# Reading side-chain changes in a nanobody against an Rdx family protein

The target is an Rdx family protein: MKIEIEYCVPCGYLPRATEAQTRLLEEFGNRLEAVALKTGRKGVFTFRADGEVIYEKPDVFDIEKIVAEVRSRLPEEPGVQPEGRDLLMGKKH

The starting nanobody, numbered sequentially along its chain: QVQLQESGGGLVQAGGSLRLSCAASGSISSLYEMTWYRQAPGKQREWVATMFSDGMIEYASSVEGRFTLSRDNAKNTVYLQMNSLKPEDTAVYYCNLYSGGTDYWGQGTQVTVSS

Modelled complex:
């Protein structure tokens, strides 16, 4: 599975895009082929899994919902350990 | 660290007007976006309007022509002028500031539109 994160360059969305890329790679590792950043036109912030939109602005951004959507699209692995605890510092409540 | 305070909610009759305020305190990066969302009971939080860092504004189709977003930079405050209010506008209105990769959220302000 390839993930693409298209972000608005002039909107200052690179920090959010890189944080999301890191979160996805830390969660899934080798289960993902790539998490690519793509420069986008004004107003864009879109996540695609194998070309299918799984998040698009202006929907409320929630990285944990995106992680869950990616997980639902990956094959179930036999004996998979429970997911790690919530590691996102700003979302731990 | 940024803190947001919403105000201006209340009870109003259909066809009436309210002005919501979102006041920001603390340090804000040079590139930021201010967004209003709203959430009615039993529904998901929905987008209302966004002011982009370059001053461009976008509205949800359900509010376009009735709501106006504006900014007072001297007070670090964004306003949502809500005219021609309808009962379906009843919700908790949330201010969001996106700055430097981080979302900041206000506590919300209740708007109730009676028929």
């Amino acid at each position: 599975m390839k993930i693409e994160i298209e972000y608005c360059v002039p909107c200052g969305y690179l920090p959010r895009a890189t944080e999301a890329q890191t979160r996805l790679l830390e969660e899934f590792g080798n289960r993902l082929e790539a998490v690519a950043l793509k420069t986008g036109r004004k107003g864009v912030f879109t996540f695609r899994a194998d070309g299918e939109v799984i998040y698009e602005k202006p929907d409320v951004f929630d990285i944990e919902k995106i992680v869950a959507e990616v997980r639902s699209r990956l094959p179930e692995e036999p004996g998979v350990q429970p997911e790690g605890r919530d590691l996102l510092m700003g979302k731990k409540h | 660290q940024v803190q947001l305070q919403e105000s201006g909610g209340g009870l109003v009759q259909a066809g009436g007007s309210l002005r919501l305020s979102c006041a920001a305190s603390g340090s804000i990066s040079s590139l930021y976006e201010m967004t209003w969302y709203r959430q009615a009971p039993g529904k998901q939080r929905e987008w209302v309007a966004t002011m982009f860092s370059d001053g461009m504004i976008e509205y949800a189709s359900s509010v376009e022509g009735r709501f106006t977003l504006s900014r007072d930079n001297a007070k670090n405050t964004v306003y949502l002028q809500m005219n021609s209010l309808k009962p379906e506008d009843t919700a908790v209105y949330y201010c969001n500031l996106y700055s430097g990769g981080t979302d900041y959220w206000g506590q919300g302000t209740q708007v109730t539109v009676s028929s």

All structures and effects on binding here are computed predictions, and none has been measured.

## Trial 1: p.Tyr98His

Here p.Tyr98His, in the binder's CDR3, is examined, and predicted binding is greatly diminished by it. In the parent, Tyr98 hydrogen-bonds to the backbone of target Gly12 and rests against target Tyr13 and Arg16. With histidine, the binder cannot be placed reliably on the target. The smaller ring probably cannot both fill this space and reach the backbone. The starting design remains the parent.

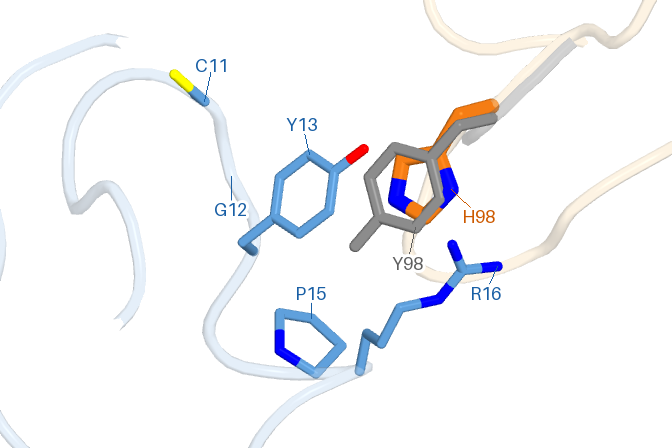
The p.Tyr98His variant is laid onto the parent's pose near target Gly12, Tyr13 and Arg16, with the old side chain gray, the new one orange and target residues blue. These views use one predicted model apiece and draw its polar contacts as dashes; the text counts only contacts that most of the models share.

## Trial 2: p.Ser53Tyr

The binder bearing p.Ser53Tyr is predicted to engage the target more tightly than the parent does. Ser53, in CDR2, has no consistent contact, whereas tyrosine lies against target Pro10, Cys11 and Lys42. The backbone of binder Gly101 also gains a hydrogen bond to target Arg16. An aromatic ring suits proline, cysteine and the hydrocarbon stem of lysine, so covering this patch plausibly explains the gain. This variant becomes the parent.

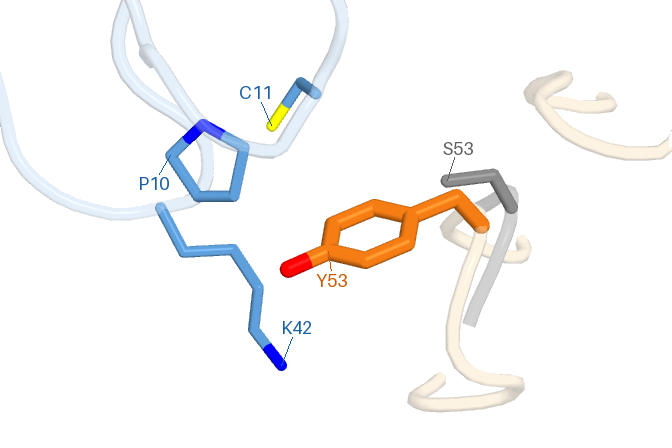
Close-up of p.Ser53Tyr with target Pro10, Cys11 and Lys42.

## Trial 3: p.Tyr53Lys

Once p.Tyr53Lys is introduced, the nanobody becomes a much weaker binder in the prediction. Lysine keeps the contact with target Cys11 but gives up Pro10 and Lys42. Binder Phe52 picks up Cys11 and Lys42, while binder Asp54 stops nestling against Lys42 and the Gly101 hydrogen bond disappears. A thin, flexible chain is probably a poor substitute for a ring, and its charge may be unwelcome near target Lys42. Tyr53 stays.

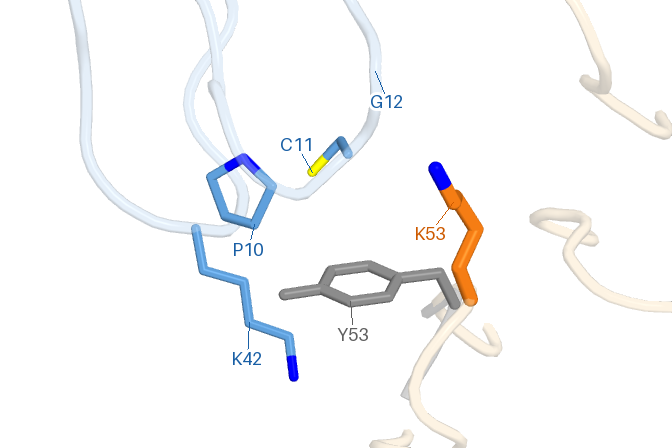
Close-up of p.Tyr53Lys with target Pro10, Cys11, Gly12 and Lys42.

## Trial 4: p.Leu31Lys

The p.Leu31Lys variant is predicted to bind the target worse. In the parent, Leu31 of CDR1 only grazes target Pro10, Cys11 and Gly12. Lysine makes no lasting contact, and binder Asp54 again loses its packing against target Lys42. This stretch of target loop has no charged side chain to pair with, so a nonpolar neighbor may suit it better. The parent is unchanged.

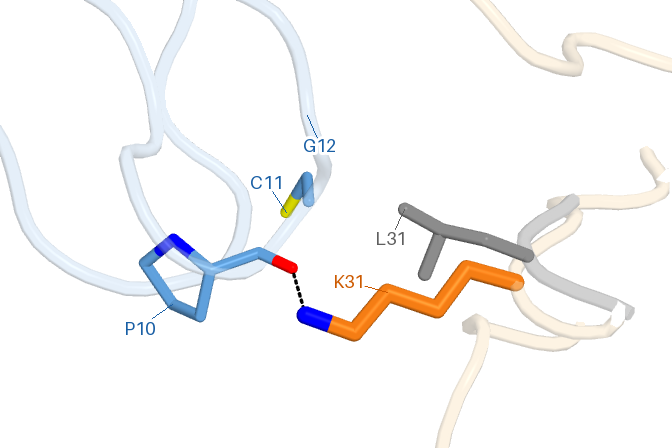
Close-up of p.Leu31Lys with target Pro10, Cys11 and Gly12.

## Trial 5: p.Phe52Gln

Here p.Phe52Gln is examined, and predicted binding is enhanced by it. Phe52, in CDR2, sits against target Gly43, while glutamine only brushes Lys42 and Gly43. Binder Asp54 loses its packing against Lys42 here too, so that loss need not be harmful in itself. A polar side chain may be more comfortable at this spot, but the contacts do not explain the gain. The new parent carries Gln52 and Tyr53.

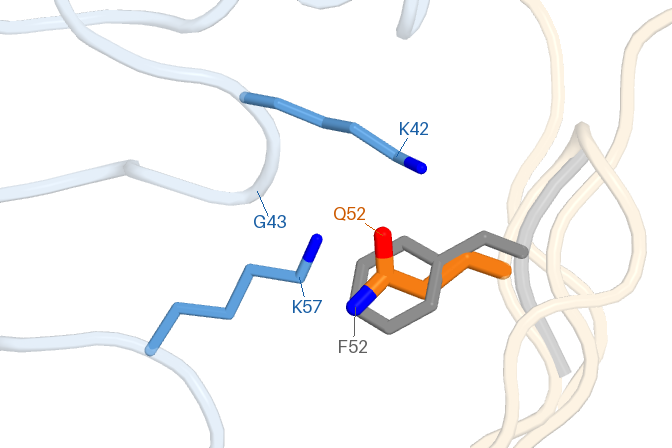
Close-up of p.Phe52Gln with target Lys42, Gly43 and Lys57.

## Trial 6: p.Tyr53Gly

The binder bearing p.Tyr53Gly is expected to engage the target far less tightly than the parent does. The ring that covered target Pro10, Cys11 and Lys42 is gone, and no dependable binding arrangement emerges. Since the starting design has a defined interface with just serine here, glycine may also cost something by making CDR2 more flexible. Tyr53 is kept.

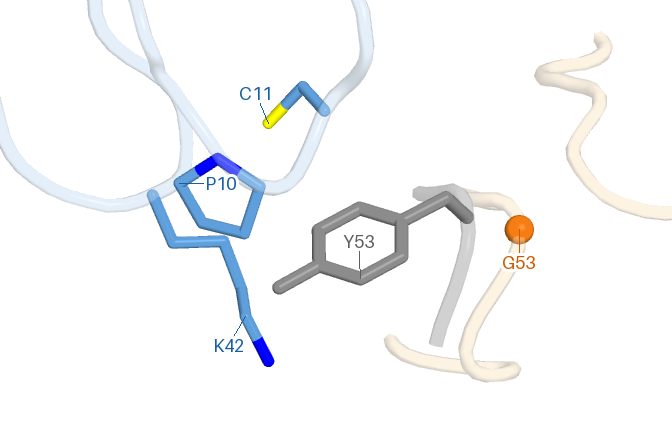
Close-up of p.Tyr53Gly with target Pro10, Cys11 and Lys42.

## Trial 7: p.Tyr98Arg

Once p.Tyr98Arg is introduced, the nanobody becomes a far weaker binder by prediction. Tyrosine's contacts with target Gly12, Tyr13 and Arg16 give way to a complex too uncertain to interpret. Arginine can donate hydrogen bonds, but it has a different shape and would bring a positive charge close to target Arg16, both likely drawbacks. The parent stands.

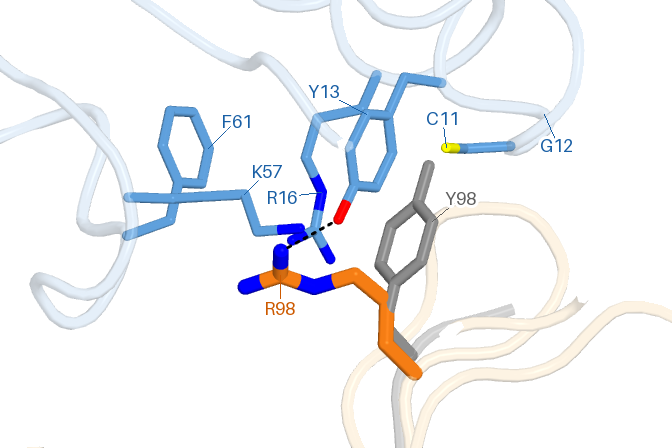
Close-up of p.Tyr98Arg with target residues including Gly12, Tyr13, Arg16 and Lys57.

## Trial 8: p.Tyr98Ile

The p.Tyr98Ile variant binds the target much worse in the model. Isoleucine still leans on target Tyr13 and Arg16, but it has no polar group for the hydrogen bond to the Gly12 backbone. Nonpolar contact alone seems insufficient, although this change alters shape as well as hydrogen bonding and cannot separate the two. Tyr98 is retained.

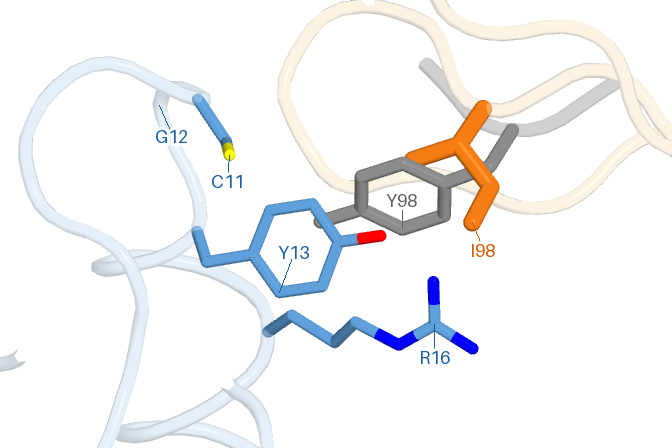
Close-up of p.Tyr98Ile with target Cys11, Gly12, Tyr13 and Arg16.

## Trial 9: p.Glu33Thr

Here p.Glu33Thr is examined, and computed binding is sharply diminished by it. Glu33, in CDR1, hydrogen-bonds to target Tyr13 and forms a salt bridge with target Lys57. With threonine, the binder's position on the target is uncertain. Being shorter and neutral, threonine cannot form the salt bridge and probably falls short of Tyr13. The parent keeps Glu33.

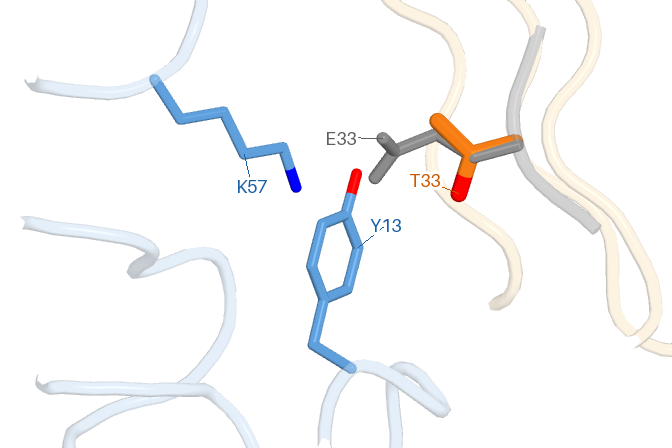
The p.Glu33Thr variant is laid onto the parent's pose beside target Tyr13 and Lys57.

## Trial 10: p.Tyr98Glu

The binder bearing p.Tyr98Glu is predicted to engage the target much less tightly than the parent does. No trustworthy complex is obtained, even though glutamate could in principle pair with target Arg16. It lacks a ring to lay against Tyr13 and Arg16, and a carboxylate cannot donate a hydrogen bond to the Gly12 backbone. Opposite charge is apparently no replacement for fit, and the change is dropped.

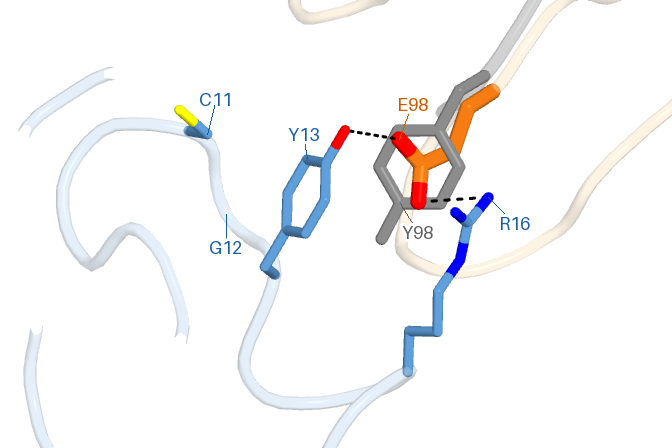
Close-up of p.Tyr98Glu with target Cys11, Gly12, Tyr13 and Arg16.

## Trial 11: p.Tyr98Lys

Once p.Tyr98Lys is introduced, the nanobody is expected to be a much weaker binder. The tyrosine's hold on target Gly12, Tyr13 and Arg16 is lost, and no convincing arrangement replaces it. Repulsion from Arg16 may contribute, but neutral and acidic replacements also fare badly, so losing tyrosine itself is the simpler explanation. The parent carries on.

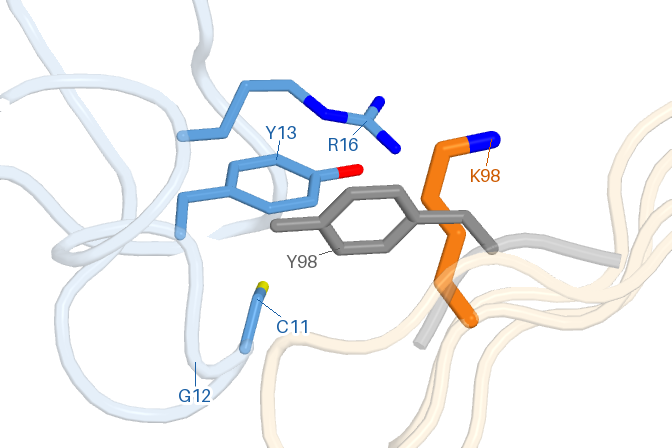
Close-up of p.Tyr98Lys with target Cys11, Gly12, Tyr13 and Arg16.

## Trial 12: p.Leu31Asp

The p.Leu31Asp variant is predicted to bind the target far worse. Aspartate loses leucine's light contact with target Pro10, Cys11 and Gly12. Elsewhere, binder Asp54 regains its packing against target Lys42, while framework Trp105 comes away from target Val60, hinting that the binder shifts. Both signs of charge now do worse at position 31, perhaps because either is costly to strip of water beside this loop. Leu31 stays in the parent.

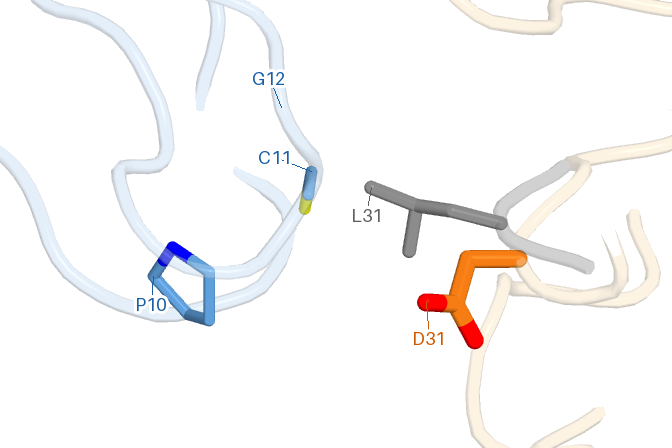
Close-up of p.Leu31Asp with target Pro10, Cys11 and Gly12.

## Trial 13: p.Tyr98Phe

Here p.Tyr98Phe is examined, and predicted binding is greatly diminished by it. Phenylalanine preserves the ring's contacts with target Tyr13 and Arg16, but the hydrogen bond to the Gly12 backbone is missing. Because only the hydroxyl is removed, this is a clean comparison, and it suggests that the bond is a major part of what tyrosine provides. Tyr98 remains.

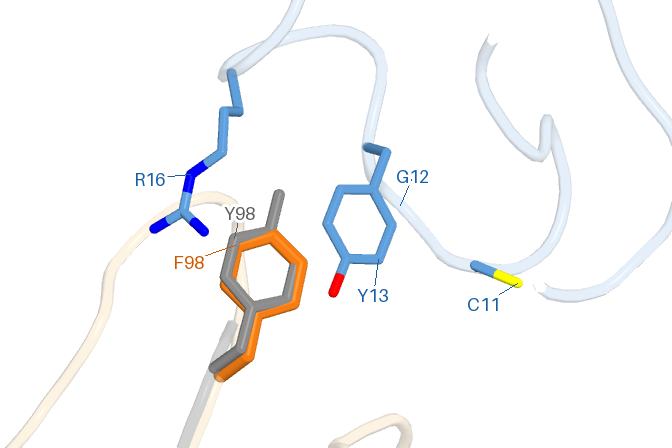
Close-up of p.Tyr98Phe with target Cys11, Gly12, Tyr13 and Arg16.

## Trial 14: p.Gly101Glu

The binder bearing p.Gly101Glu engages the target far less tightly than the parent does, according to the prediction. Gly101, in CDR3, hydrogen-bonds to target Arg16 through its backbone. With glutamate the complex is poorly defined, despite the possible attraction to Arg16. The loop may need a backbone shape that favors glycine, or there may be no room for a side chain. The change is not kept.

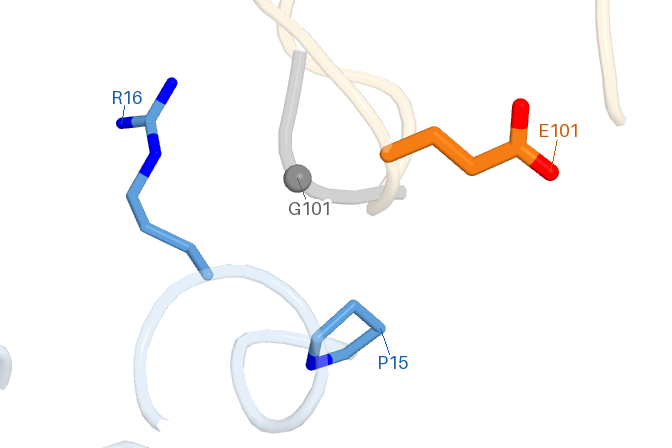
Close-up of p.Gly101Glu with target Pro15 and Arg16.

## Trial 15: p.Glu33Tyr

Once p.Glu33Tyr is introduced, the modelled nanobody becomes a far weaker binder. Glutamate's links to target Tyr13 and Lys57 are given up, and the binder finds no reliable placement. Tyrosine can hydrogen-bond, but it is bulky and uncharged. With a small and a large neutral residue both faring badly, the carboxylate is probably what matters. Glu33 stays.

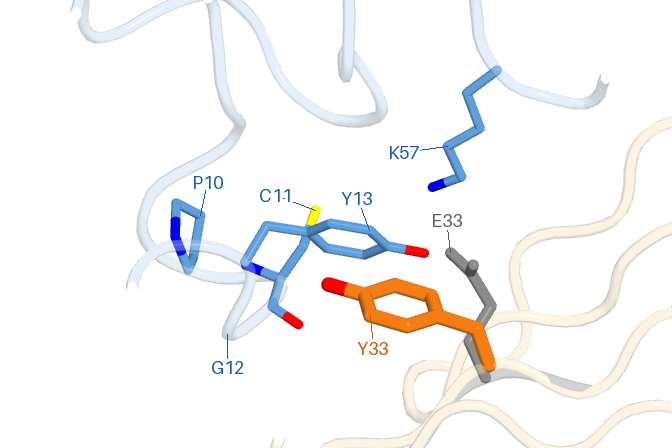
The p.Glu33Tyr variant is laid onto the parent's pose near target Cys11, Tyr13 and Lys57.

## Trial 16: p.Leu31Val

The p.Leu31Val variant is predicted to bind the target better. Valine skims target Pro10, Cys11 and Gly12 just as leucine does, so the contacts do not account for the difference. It keeps the position nonpolar, and its compact, less flexible side chain may fit more easily beside the loop. This change is carried forward.

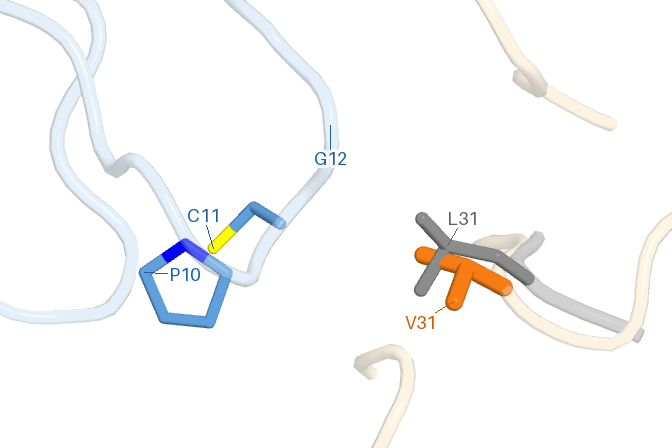
Close-up of p.Leu31Val with target Pro10, Cys11 and Gly12.

## The resulting design

The best design overall carries p.Leu31Val + p.Phe52Gln + p.Ser53Tyr. It is predicted to bind far better than the starting nanobody, and its interface is modelled with confidence.

Its sequence is: QVQLQESGGGLVQAGGSLRLSCAASGSISSVYEMTWYRQAPGKQREWVATMQYDGMIEYASSVEGRFTLSRDNAKNTVYLQMNSLKPEDTAVYYCNLYSGGTDYWGQGTQVTVSS

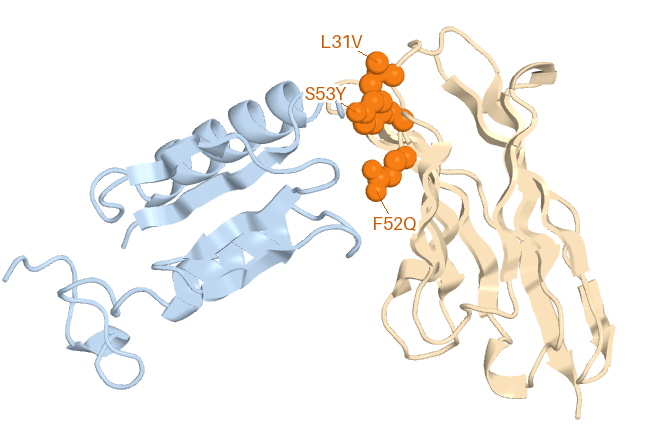
The whole final complex, with the target pale blue, the binder pale orange and the side chains that differ from the start as orange spheres.

## What this target wants from a binder

The predictions favor two precise anchors. One is tyrosine at binder position 98, with its ring against target Tyr13 and Arg16 and its hydroxyl bonded to the Gly12 backbone. The other is glutamate at 33, linking target Tyr13 and Lys57. They also favor an aromatic side chain, here tyrosine, at 53 to cover target Pro10, Cys11 and Lys42. Around these, they prefer compact, nonpolar valine at 31, glutamine over phenylalanine at 52, and glycine over glutamate at 101.

The rest of the modelled interface goes untested, so its importance is only inferred. Binder Asp54 and Asp103 form salt bridges with target Lys42 and Arg16. From the framework, Tyr37, Arg45 and Trp105 gather around target Val60, Tyr37 hydrogen-bonds to the backbone of target Pro58, and Trp47 rests on that proline.

The predictions argue against replacing Glu33 or Tyr98, even with as close a relative of tyrosine as phenylalanine. They also disfavor either charge at 31, lysine or glycine at 53, and adding an acid at 98 or 101 merely because target Arg16 is nearby.